How does an antibody grip a surface where greasy side chains lie interleaved with charged ones? It has to cover the former without stranding the latter away from water or a partner. That is the problem posed by this largely helical site on a polymerase beta nucleotidyltransferase domain-containing protein from unclassified Spirochaetota. Every structure and binding effect we discuss is computed, and none is measured.

Here is the target: MLNYSIDFDYEKKYLEILKNIILFKCKDTNCKIFLFGSRARQKYRRDSDYDIGFENIDKKTFLKLKWDIEIEIEESIVPHSIDLINFDEADNNFKKYALKDIIVWKN

And here is our starting Fv: VH: EVQLVQSGAEVKKPGASVKVSCKASGFIFPYVLTHWVRQRPGQGLEWIGWIFLADGETMFDPKFQGKARITVDASISTAYLELSRLRSDDTAVYYCSRPPLLYWGQGTLVTVSS VL: AVVMTQTPLSLPVTLGQPASISCKSSQSLVNRKGRTYLNWFQQRPGQSPKRLIYLAPNRVSGVPDRFSGSGSGTDFTLKISRVEAEDLGVYYCWQSLRKKVTFGQGTKLEIK

Numbering runs sequentially along each chain. Antibody residues are marked heavy or light, and all others belong to the target. Each step modifies the best design so far, the incumbent, and is judged against it.

## Step 1

We begin with heavy W50->Y / light K33->M / light R35->Q / light Y37->E, and predicted affinity falls. In the incumbent, heavy W50 rests on I77, light Y37 lies against E74, and light K33 and light R35 form salt bridges with D83 and E70. Losing those charge pairs may hurt, but the variant cannot be placed reliably, so we cannot apportion blame.

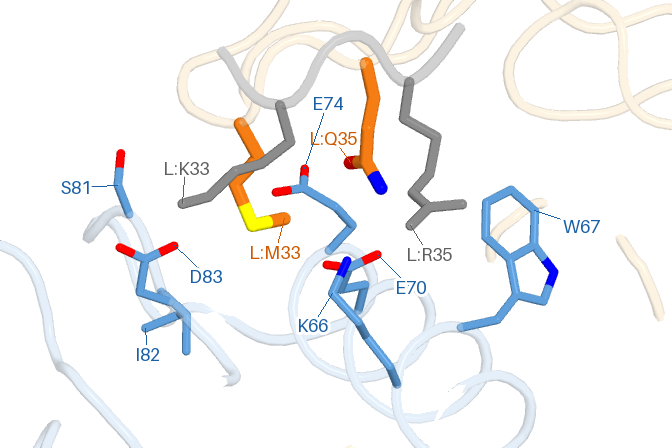
Light K33->M / light R35->Q near W67, E70, I82 and D83, with old side chains gray, new ones orange and target residues blue. Throughout, dashed lines are the polar contacts of just the one model drawn; the discussion ignores those that don't recur across predictions.

## Step 2

With heavy P100->M, predicted affinity rises. The CDR-H3 proline only grazes I71 and E75, whereas methionine packs against E74 and E75 and hydrogen-bonds to E75 through its backbone. Proline lacks an amide hydrogen, so the gain plausibly comes from main chain as well as side chain. Heavy L33 also gains a backbone bond to E75, and light Y37 a hydrogen bond to E74. We keep the change.

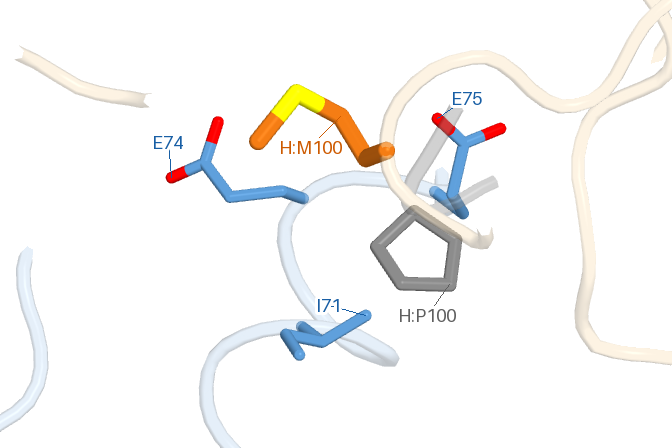
Heavy P100->M beside I71, E74 and E75, with the old binder laid onto the new pose.

## Step 3

Light Y37->Q ranks worse. The CDR-L1 tyrosine both covers E74 and hydrogen-bonds to it, while the shorter glutamine hardly reaches it. The backbone bonds from heavy L33 and heavy M100 to E75 disappear too, suggesting a shift in seating that new polar contacts elsewhere do not repay.

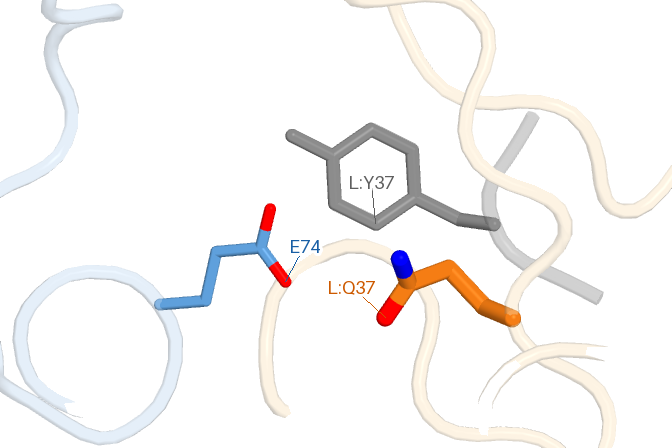
Light Y37->Q beside E74.

## Step 4

The combination heavy Y31->F / heavy D55->N / heavy E57->R / light Y37->H is predicted to bind far more weakly. It removes the tyrosine that bonds to E74, and reverses the charge of heavy E57, the partner of K13. Repulsion is a reasonable suspect, though we have no trustworthy structure in which to check.

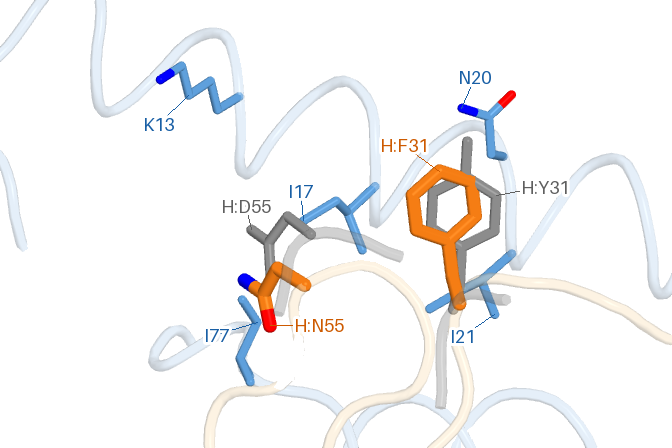
Heavy Y31->F / heavy D55->N among K13, I17, N20, I21 and I77.

## Step 5

Predicted affinity falls with light Y54->K. This framework tyrosine leans on W67, and lysine finds no lasting partner. Heavy L33 also loses its bond to E75 and its packing with S76. An aromatic ring seems to suit the broad indole better than a flexible, charged chain.

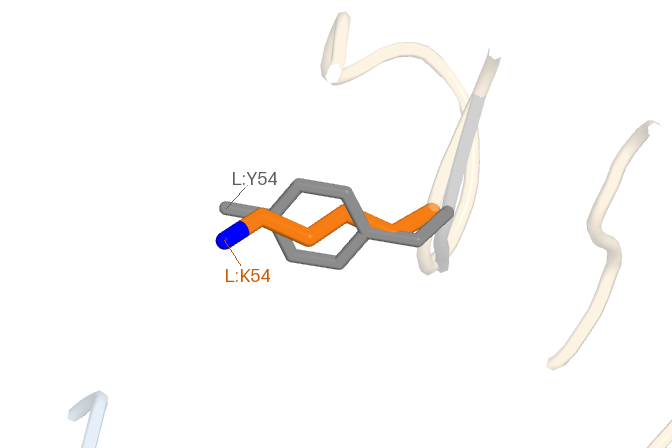
Light Y54->K, with the old binder laid onto the new pose and no target residue close enough to draw.

## Step 6

Next is heavy F29->T / heavy V32->R / heavy L33->H / light N31->T, which ranks far worse. Beforehand, heavy F29 covers I21, F24 and E72, and heavy L33 sits against E75 and S76. Making both polar may dismantle much of the CDR-H1 packing, but the new arrangement is too uncertain to read.

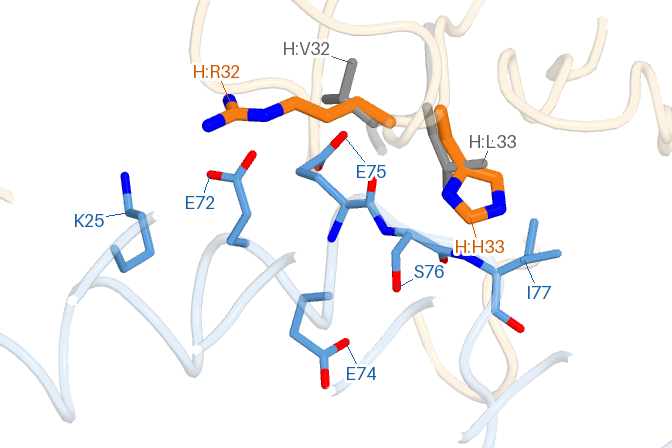
Heavy L33->H / heavy V32->R near K25, E72, E75 and S76, with the variant laid onto the earlier pose.

## Step 7

For heavy Y31->W / heavy F52->M / heavy R98->Y / light K99->Y, predicted affinity falls sharply. The incumbent's heavy Y31 and heavy F52 share I17, while light K99 bonds to the backbone of I73, E74, S76 and V78. Tyrosine probably cannot imitate an ammonium group among carbonyls, although without a dependable pose the cause stays open.

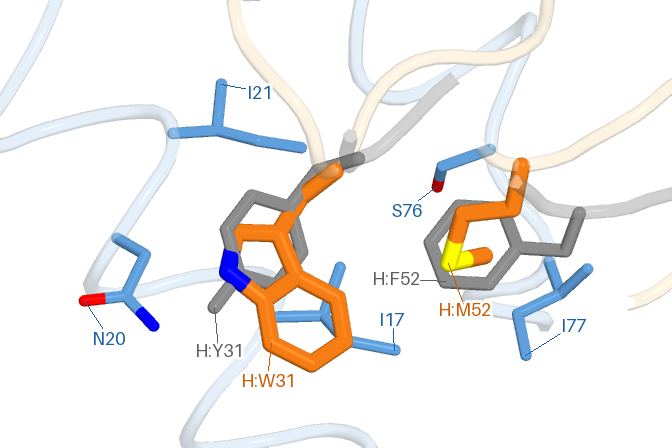
Heavy Y31->W / heavy F52->M near I17, N20, I21, S76 and I77.

## Step 8

Heavy L101->N leaves predicted affinity about level. The CDR-H3 leucine touches I71 and E75, and asparagine merely brushes E75. That packing apparently contributes little, and the incumbent stays.

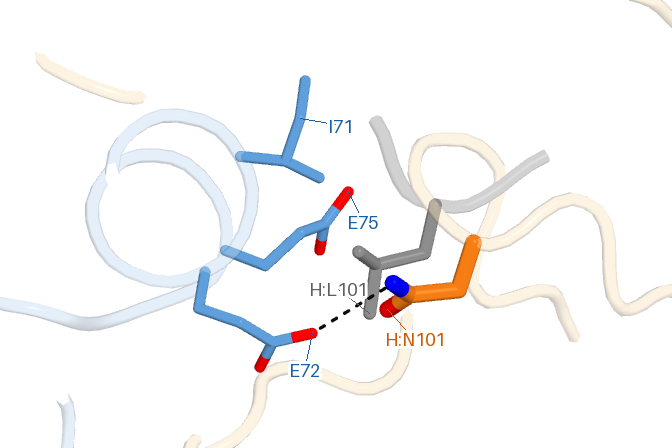
Heavy L101->N near I71, E72 and E75.

## Step 9

Heavy D55->F is predicted to bind more tightly. In CDR-H2, aspartate scarcely meets K13 or I77, but phenylalanine lies against K13 and I17. Remember that most of a lysine is hydrocarbon, which may explain why a ring does well here. Heavy Y31 gains a hydrogen bond to E16, although heavy L33 loses its bond to E75. This becomes the incumbent.

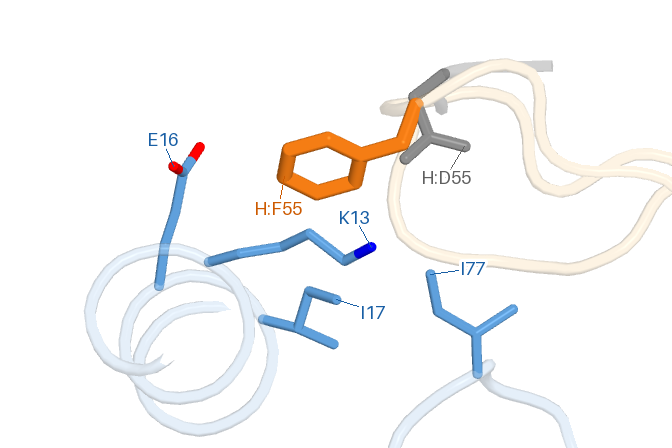
Heavy D55->F among K13, E16, I17 and I77.

## Step 10

With heavy Y31->S, the design ranks far worse. The CDR-H1 tyrosine spreads over E16, I17 and N20 and hydrogen-bonds to E16. No reliable pose emerges for serine. It keeps a hydroxyl, so we infer that the ring's reach and shape matter.

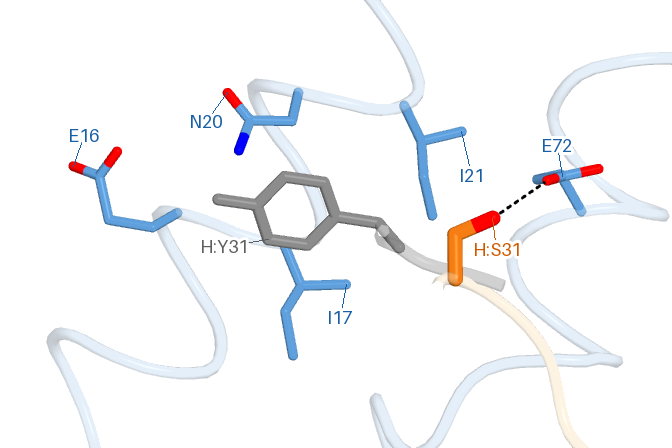
Heavy Y31->S near E16, I17, N20 and I21.

## Step 11

Now take heavy Y31->N / heavy E57->M / light L55->M: predicted affinity falls steeply. The same tyrosine goes, along with the salt bridge to K13 and the leucine against W67 and I71. We cannot tell where the replacements settle, but step 10 suggests that losing the ring could be enough.

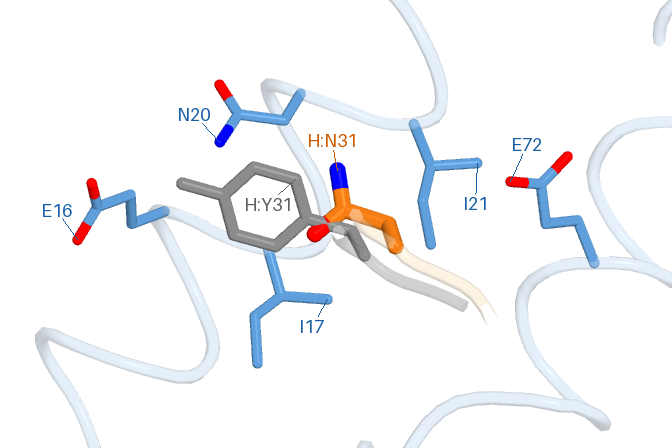
Heavy Y31->N near E16, I17, N20 and I21.

## Step 12

Heavy V32->R / heavy P99->L / light Y37->Q / light S96->N ranks better, and all four changes carry forward. Valine has no steady partner, whereas arginine forms a salt bridge with E72. Heavy L99 and light N96 only skim E75, light Q37 gives up the bond to E74, and heavy L33 recovers its backbone bond to E75.

The salt bridge is an attractive explanation, but it is not isolated. Notice that the glutamine ranks worse alone in step 3, and the arginine belongs to the losing set in step 6. A group's result is no verdict on each member.

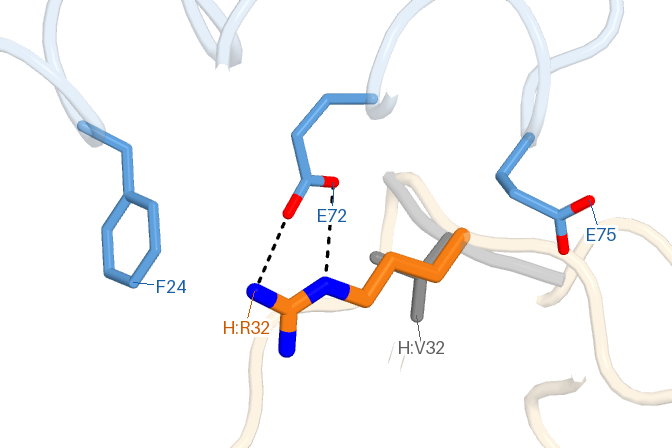
Heavy V32->R near F24, E72 and E75.

## Step 13

Predicted affinity holds roughly steady with heavy R32->Y / heavy G56->S / light K33->N / light K99->R. Salt bridges to E72 and D83 vanish, but light R32 gains one to E74, and light R99 preserves the backbone bonding around S76. Gains and losses may cancel, and we retain the incumbent.

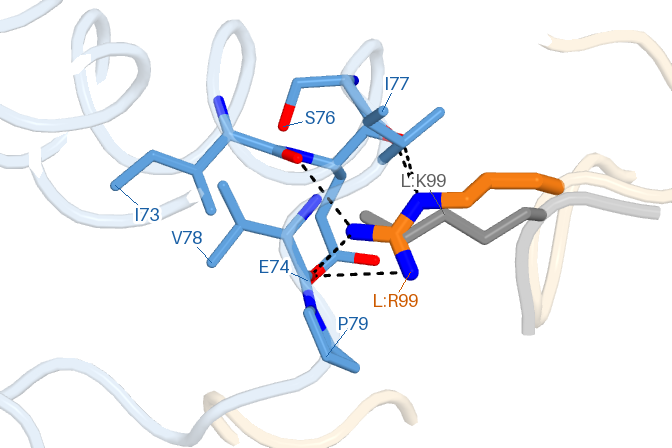
Light K99->R beside I73, E74, S76 and V78.

## Step 14

Heavy R32->Q / heavy E57->Q / heavy M100->I / light K99->R is predicted to bind more weakly. The E72 salt bridge goes, the one to K13 becomes a hydrogen bond, and isoleucine misses methionine's contact with I71. Heavy L33 and heavy H35 also lose hydrogen bonds to E75. Light R99 still reaches the target's backbone, so the cost may lie in those other losses.

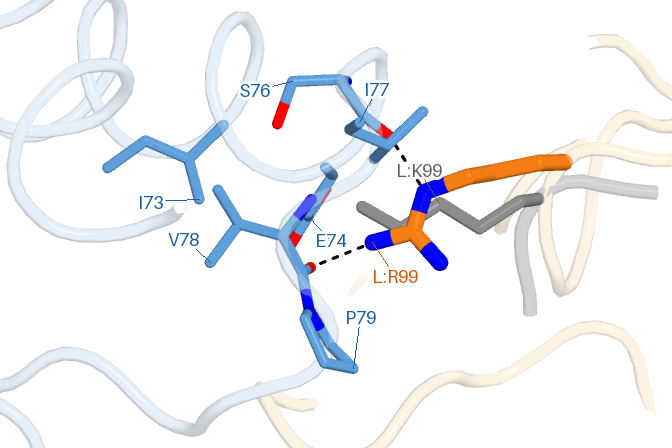
Light K99->R beside S76, I77 and V78.

## Step 15

Light L55->Y ranks about the same. Either side chain packs against W67 and I71 from CDR-L2, so the ring recruits no new partner. Light Q37 gains a hydrogen bond to E74 without evident benefit, and leucine stays.

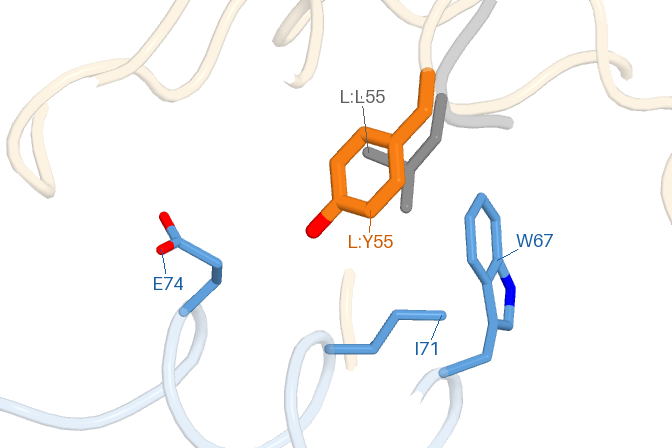
Light L55->Y near W67, I71 and E74.

## Step 16

With heavy A54->R / heavy R98->N / light L55->W, predicted affinity rises, and we keep all three. Heavy R54 forms a salt bridge with E16 where alanine has no stable contact. Tryptophan retains W67 and I71 and extends over E70 and E74, while heavy N98 just grazes E75. Heavy Y31 adds a hydrogen bond to N20, and light Q37 one to E74. Both the charge pair and the wider ring may help, but we cannot separate them.

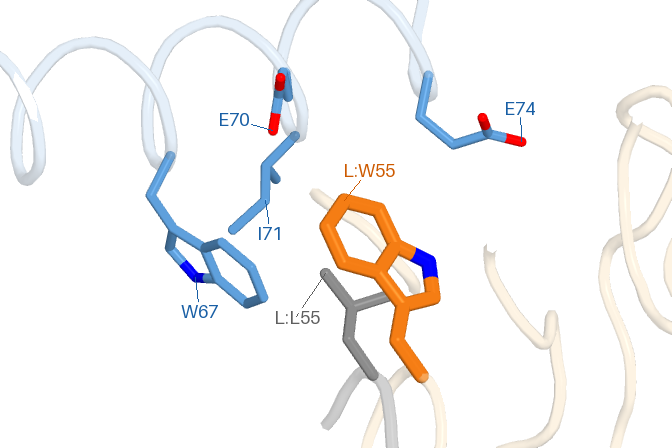
Light L55->W against W67, E70, I71 and E74.

## What this target wants

The design from step 16 is the best overall, and is predicted to bind far more tightly than the start: VH: EVQLVQSGAEVKKPGASVKVSCKASGFIFPYRLTHWVRQRPGQGLEWIGWIFLRFGETMFDPKFQGKARITVDASISTAYLELSRLRSDDTAVYYCSNLMLLYWGQGTLVTVSS VL: AVVMTQTPLSLPVTLGQPASISCKSSQSLVNRKGRTQLNWFQQRPGQSPKRLIYWAPNRVSGVPDRFSGSGSGTDFTLKISRVEAEDLGVYYCWQNLRKKVTFGQGTKLEIK

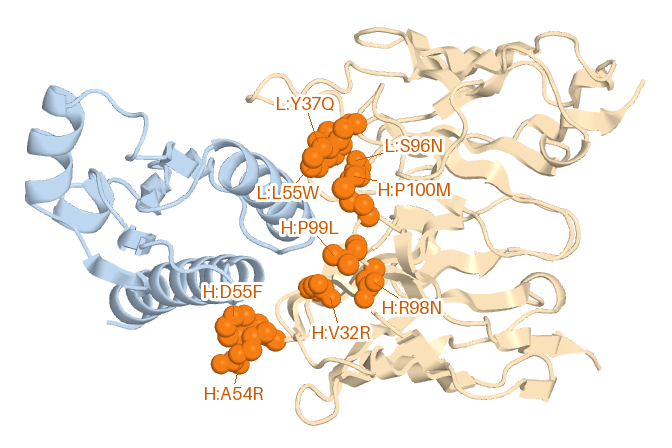
The whole final complex, with the target pale blue, the binder pale orange and side chains that differ from the start as orange spheres.

The predictions favor aromatic cover along the helix from K13 to F24. The clearest cases are tyrosine at heavy 31 and phenylalanine at heavy 55, accompanied by heavy F27, heavy F29 and heavy F52. Around W67, they favor tyrosine at light 54 and a sizeable hydrophobic side chain at light 55.

Near E75, they favor backbone hydrogen bonding alongside packing, from leucine at heavy 33 and methionine rather than proline at heavy 100. A positive donor at light 99 meets the carbonyls around S76. The best design also pairs heavy R32 with E72, heavy R54 with E16 and heavy E57 with K13, though the evidence for these charged positions comes only from grouped changes.

For predicted affinity, avoid shrinking heavy Y31 or putting lysine at light 54, and be wary of changing light Y37 to glutamine on its own or removing several salt bridges without replacement.